Student: The target is the fungal U6 snRNA-associated Sm-like protein LSm6: MSSIKKESSSGSENTGPSVFLSEIIGSSVTVRLHNGVEYLGNLQSIDGYMNIVLDETKEFVGGDQARNYGDVFIRGNNVLYISEA

The starting design is a 92-residue minibinder: DLLTREEVELVFRIFREAARKGVVSAEIVVQPLREEEDDDDSIYLAIFRLENSKGRHVLVIRAVVYGRVLKRFLREAKRLFDVEIIRLPPAQ

Structure prediction before any mutation:
């Protein structure tokens, strides 16, 4: 029998917002912005405020791909959500 | 910036679609950005981290909303998911 330790995941410094989001670094993600634009790229970095760097980024506006970019920085305040591709 | 009405409705749709696709739990970080005497008028940052039954986080939503809208989101999330709420001290 192992005791299930109910340490609050909310209280652990190792499980804070930046630690969780680090799990998805290196993954291909879709980032949806409040203005409806979407970016598909490899997640290079993310912080607890959802400031994001993507690599090999494709921008989608109104459905079809608009442009390819290299590295793209996205301010967290513009982000509505991030989803694994 | 505060979510628009359309974005608020989109978040509700995202919650329901996530539930259909096997999301079972949500960790919700909540931080007051501006406190008002009537909490319904306060402004909050809420980050929803949605997790499937295998413990994989599959969706992260960032929402800046009035307290009255936050109450609606929390009520819906609790109806759909196993919810843990993490409250941070006010910004600034």
């Amino acid at each position: 029998m192992s005791s299930i330790k109910k340490e609050s995941s909310s209280g652990s410094e190792n499980t804070g917002p930046s630690v969780f989001l680090s799990e998805i670094i290196g993954s291909s993600v879709t980032v949806r912005l409040h203005n409806g634009v979407e970016y598909l790229g490899n997640l290079q970095s993310i912080d607890g405020y959802m400031n994001i760097v993507l690599d090999e980024t494709k921008e989608f506006v109104g459905g079809d791909q608009a442009r390819n970019y290299g590295d793209v920085f996205i301010r967290g305040n513009n982000v509505l959500y991030i989803s694994e591709a | 910036d505060l979510l628009t009405r359309e974005e608020v409705e989109l978040v509700f749709r995202i919650f329901r679609e996530a539930a259909r696709k096997g999301v079972v739990s949500a960790e919700i970080v909540v931080q007051p950005l501006r406190e008002e005497e009537d909490d319904d008028d306060s402004i909050y940052l809420a980050i929803f981290r949605l997790e499937n039954s295998k413990g994989r986080h599959v969706l992260v939503i960032r929402a800046v909303v009035y307290g009255r809208v936050l109450k609606r989101f929390l009520r819906e999330a609790k109806r759909l998911f196993d919810v843990e709420i993490i409250r941070l001290p006010p910004a600034q």

Where do they meet?

Tutor: The binder's third strand pairs with the target strand carrying L80, Y81 and I82. Its sheet also covers target P17, F20, L21 and M50, while its first helix reaches target H34 and Y81. All structures and outcomes here are computed predictions, with nothing measured in a lab.

Student: Binder I61, in the third strand, rests against target Y81. How does I61Q alter the interaction?

Tutor: The predicted interaction is greatly diminished, and no reliable binding arrangement emerges. A polar amide probably suits this aromatic neighbor less than a hydrocarbon does.

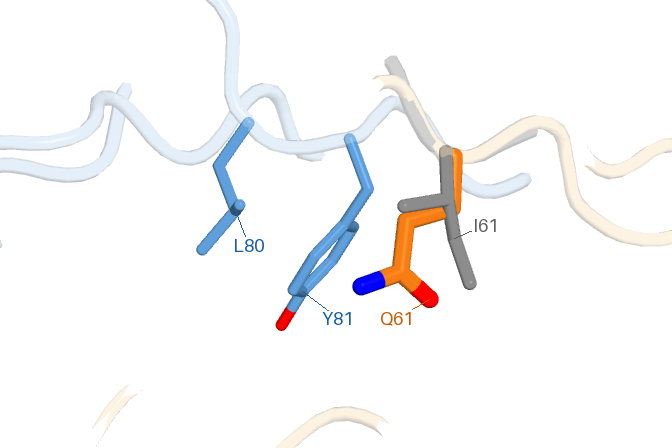
I61Q beside target L80 and Y81, with the old side chain gray, the new one orange and target residues blue. Throughout, dashed lines are the polar contacts of just the one model drawn; the text follows the consensus of the predictions, so the two can differ.

Student: Binder L10, in the first helix, grazes target R32 and L80. Does L10V compromise binding?

Tutor: No, predicted binding is intact. The binder shifts, and valine just brushes target L80. These marginal contacts seem to matter little, and leucine stays.

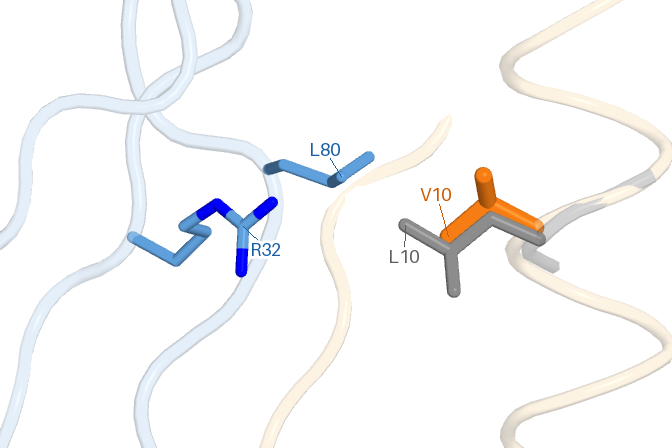
L10V with target R32 and L80.

Student: Binder loop residue L3 lightly touches target H34 and L80. Would L3P make binding stronger?

Tutor: No, it is expected to weaken, and the binder's placement becomes uncertain. Such light contacts don't explain that, though proline may constrain the backbone unfavorably.

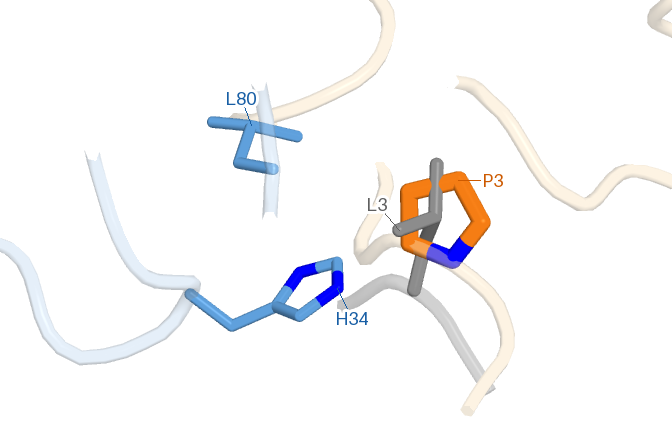
L3P with target H34 and L80.

Student: Binder H57, in the loop before the third strand, lies against target F20. Is the H57I mutant a better binder?

Tutor: Yes, it is predicted to be better, and becomes the best design so far. The binder shifts, and isoleucine meets target E23 and I24, with a hydrogen bond from its backbone to E23. An aliphatic side chain may fit this helix face better.

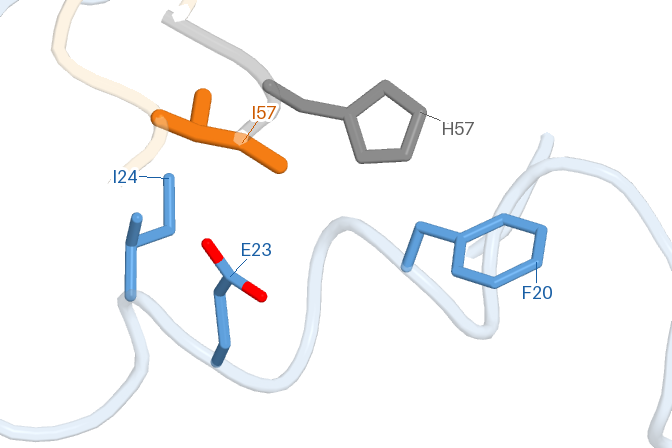
H57I with target F20, E23 and I24.

Student: Binder R62, in the third strand, contacts target M50, G76 and N77 and pairs with the backbone of L80. What does R62L do to the interaction?

Tutor: It sharply diminishes the modelled interaction, leaving no dependable pose. Leucine could make the same backbone bond, so arginine's reach or charge probably matters.

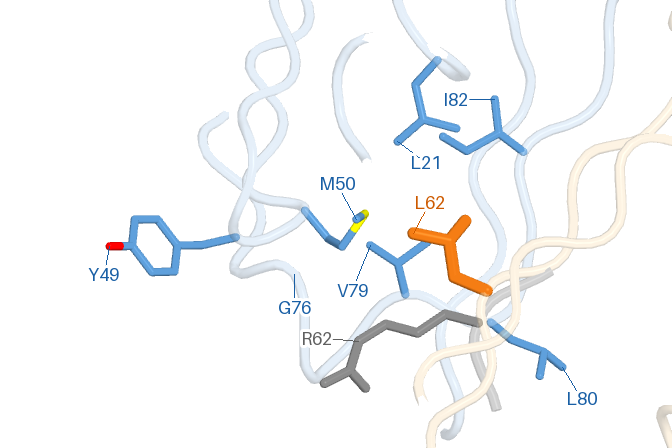
R62L with target residues including M50, G76 and L80.

Student: Binder V29, in the first strand, touches target P17. Tell me if V29F compromises binding.

Tutor: It doesn't; it strengthens predicted binding and is kept. Phenylalanine lies against target G16, where the absence of a side chain may leave room for a ring. Binder I57 loses its hydrogen bond to target E23.

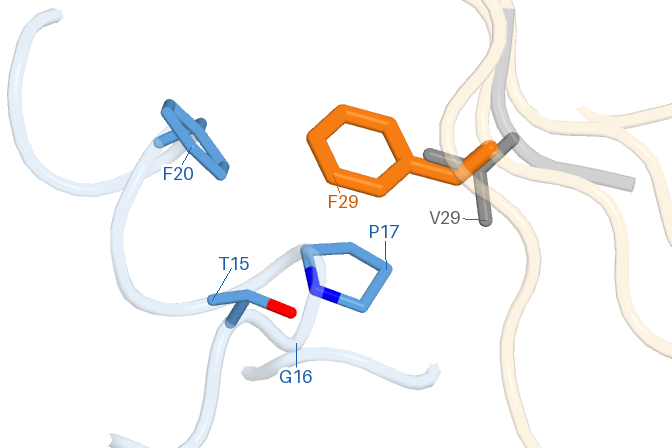
V29F with target T15, G16, P17 and F20.

Student: Binder I57 now only skims target F20, E23, I24 and E84. With I57Y, would binding get stronger?

Tutor: No, it is predicted to weaken greatly. Tyrosine contacts target F20, E23 and I24 and hydrogen-bonds to the F20 backbone, so contacts alone don't explain the loss. Perhaps rings, histidine included, fit this loop poorly.

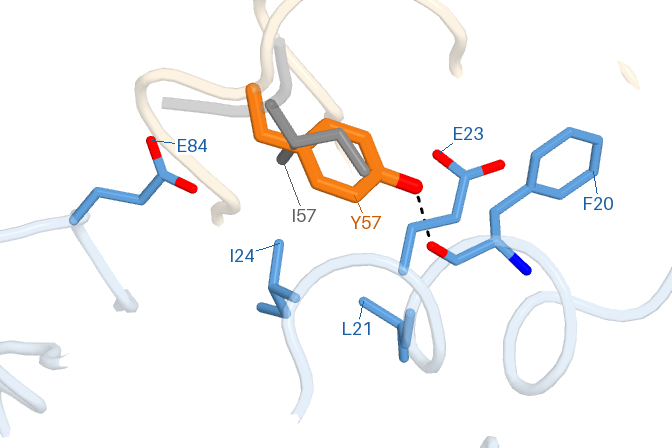
I57Y with target residues including F20, E23 and I24.

Student: Binder R62 still sits against target M50, G76 and N77. Does the R62D mutant bind better than the best design so far?

Tutor: No, it is a far poorer binder in the prediction, with no convincing placement. Like leucine, aspartate lacks arginine's length and positive charge, and either could be responsible.

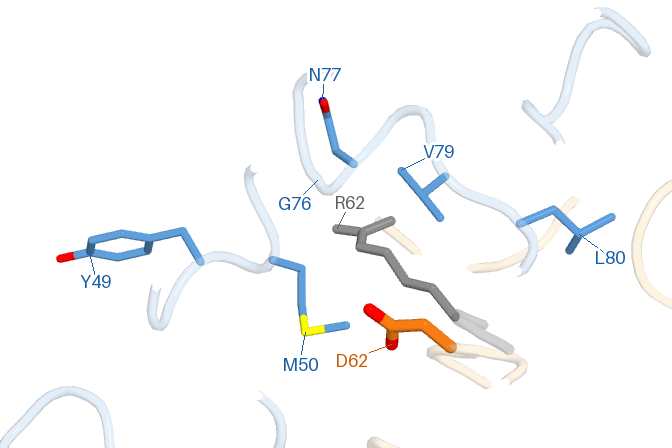
R62D with target residues including M50, G76 and N77.

Student: Binder V60, in the third strand, touches target L21 and M50 and pairs with the backbone of I82. How does V60I alter the interaction?

Tutor: The computed interaction is essentially unaltered, so valine stays. Isoleucine keeps the same contacts, suggesting that this hydrophobic patch tolerates an extra carbon without rewarding it.

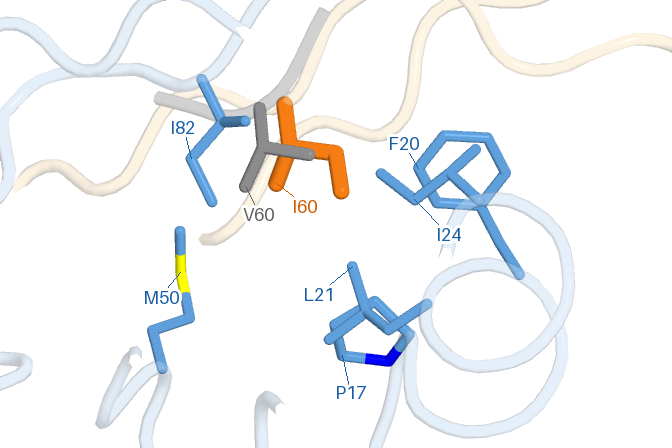
V60I with target residues including L21, M50 and I82.

Student: Binder loop residue R56 forms a salt bridge with target E84. Does R56H compromise binding?

Tutor: No, modelled binding holds. Histidine gives up the bridge and touches target S3, so the bridge seems dispensable or compensated. Arginine is retained.

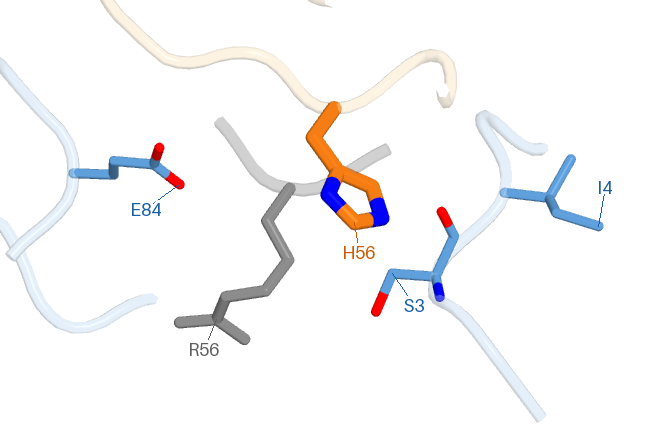
R56H with target S3, I4 and E84.

Student: Binder F29 rests on target G16. If the binder carried F29I, would binding get stronger?

Tutor: No, it is expected to weaken instead. Isoleucine contacts target F20 rather than G16. Both valine and isoleucine trail phenylalanine, suggesting that a broad, flat ring covers this surface better.

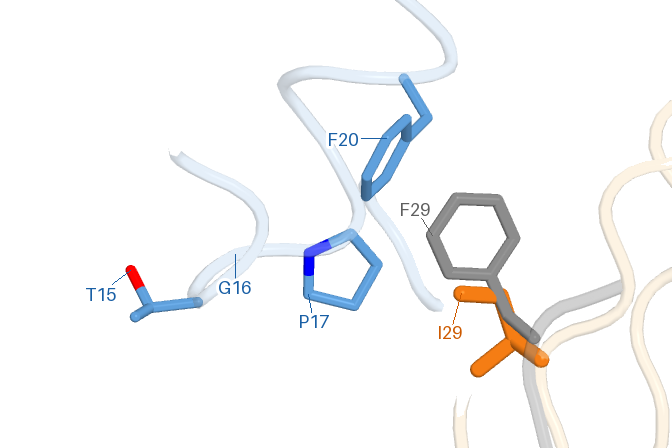
F29I with target T15, G16, P17 and F20.

Student: Back to binder V60, against target L21 and M50. Is the V60F mutant a better binder?

Tutor: No, it is predicted to be poorer. The ring keeps those contacts and the backbone bond, and also presses against target I24, I46 and I82. It probably crowds a space sized for valine or isoleucine.

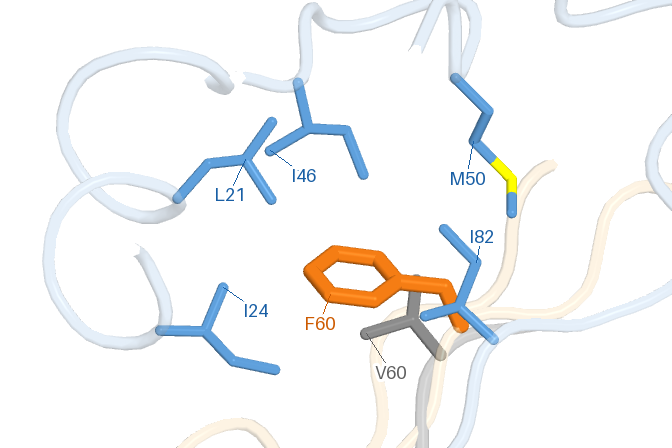
V60F with target L21, I24, I46, M50 and I82.

Student: Binder I14, in the first helix, leans on target Y81. How does I14L change the interaction?

Tutor: The predicted interaction is enhanced, and the mutation is carried forward. Leucine touches the same tyrosine, so the contacts give no clear reason. Its shape or greater preference for helices may help.

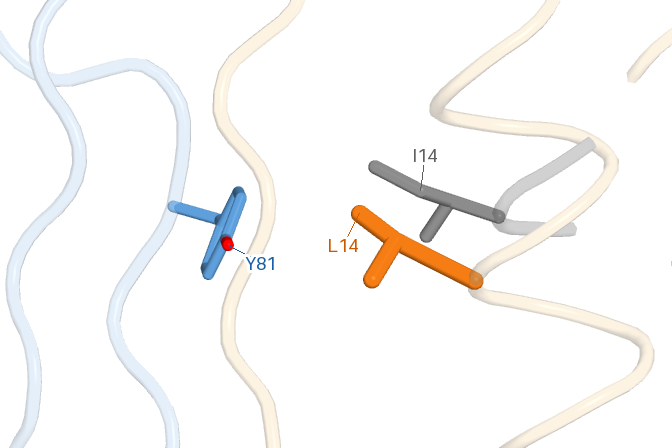
I14L with target Y81.

Student: Binder V58, in the third strand, lies against target E84, and their backbones share a hydrogen bond. Tell me if V58T compromises binding.

Tutor: Yes, predicted binding is compromised. Both contacts persist, and binder I61 gains contact with target Y81, so the cause is unclear. Threonine's hydroxyl may be costly to shield from water.

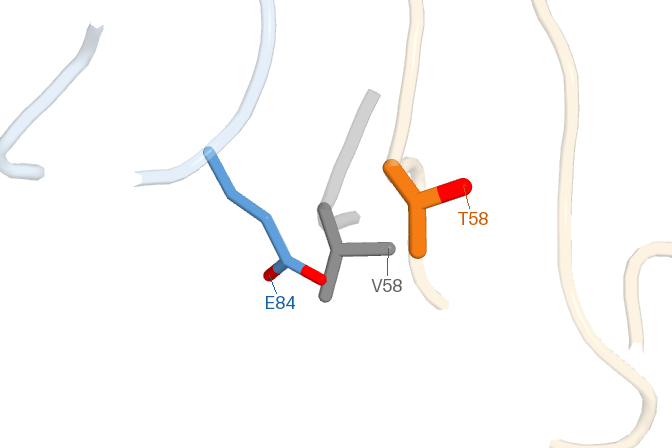
V58T with target E84.

Student: Binder E51, in the second strand, has no consistent contact with the target. Would E51R strengthen binding?

Tutor: Yes, binding is expected to get stronger, and this mutant becomes the best design so far. Arginine forms a salt bridge with target E23, plausibly turning repulsion into attraction. Binder Q31 also picks up target P17.

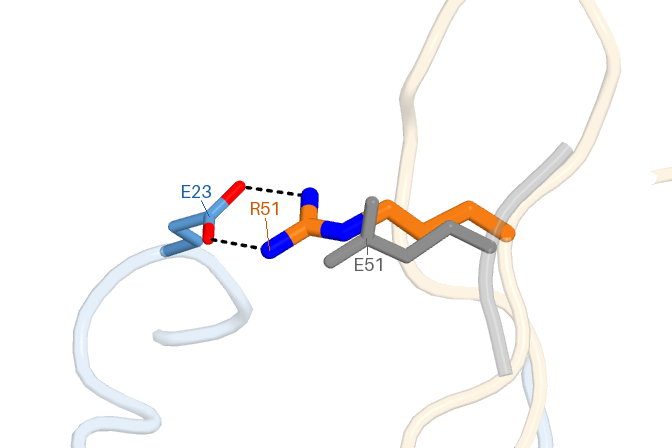
E51R with target E23.

Student: Binder R49, also in the second strand, now touches target L21 and hydrogen-bonds to the backbone of target F20. Is the R49F mutant a better binder?

Tutor: Yes, it is modelled as the better binder and is kept. Phenylalanine nestles against target P17, F20 and L21, a nonpolar patch that probably prefers a ring to a charge. Nearby contacts rearrange too: binder E27 meets target F20, and binder F29 takes over from Q31 and L45 against target P17.

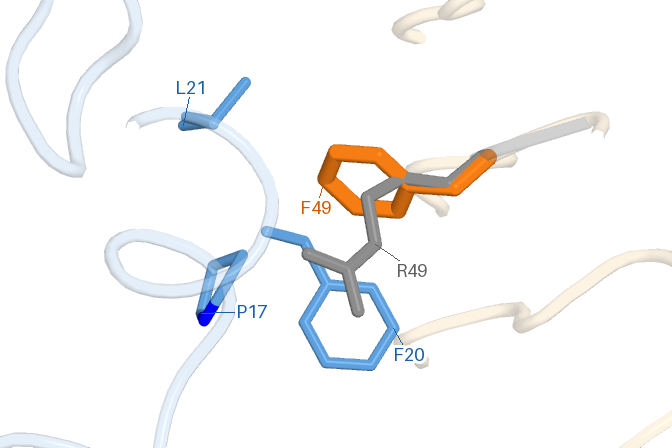
R49F with target P17, F20 and L21, the old binder laid onto the new pose.

Student: Binder L59, in the third strand, contacts target Y81 and S83. How does L59R alter the interaction?

Tutor: It leaves the computed interaction about the same. Arginine hydrogen-bonds to target S83, perhaps offsetting the lost packing. Leucine stays.

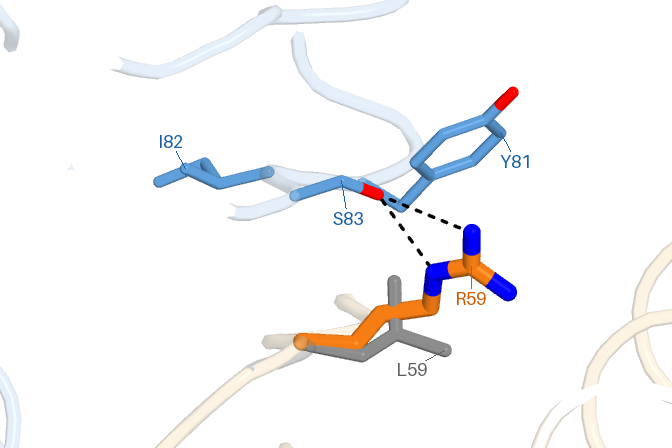
L59R with target Y81, I82 and S83.

Student: Which design ranks best overall?

Tutor: The one carrying I14L/V29F/R49F/E51R/H57I, which has a confidently modelled interface and is predicted to bind far better than the start: DLLTREEVELVFRLFREAARKGVVSAEIFVQPLREEEDDDDSIYLAIFFLRNSKGRIVLVIRAVVYGRVLKRFLREAKRLFDVEIIRLPPAQ

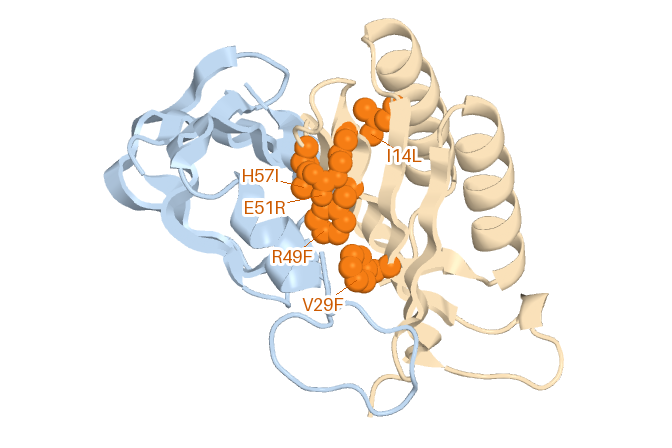
The final complex, with the target pale blue, the binder pale orange and side chains that differ from the start as orange spheres.

Student: What does this target want from a binder?

Tutor: The predictions favor a paired strand, with binder positions 58, 60 and 62 bonding to the backbones of target E84, I82 and L80. Along it, they favor valine at 58, valine or isoleucine at 60, isoleucine at 61 and arginine at 62.

Around the target helix, they favor phenylalanines at binder 29 and 49 over target P17 and F20, isoleucine at 57 beside target I24, and arginine at 51 opposite target E23. Leucine at binder 14 suits target Y81, while binder positions 10, 56 and 59 tolerate the mutations tried.

They disfavor polar replacements at 58 and 61, bulky rings at 57 and 60, smaller branched residues at 29, leucine or aspartate at 62, and proline at 3.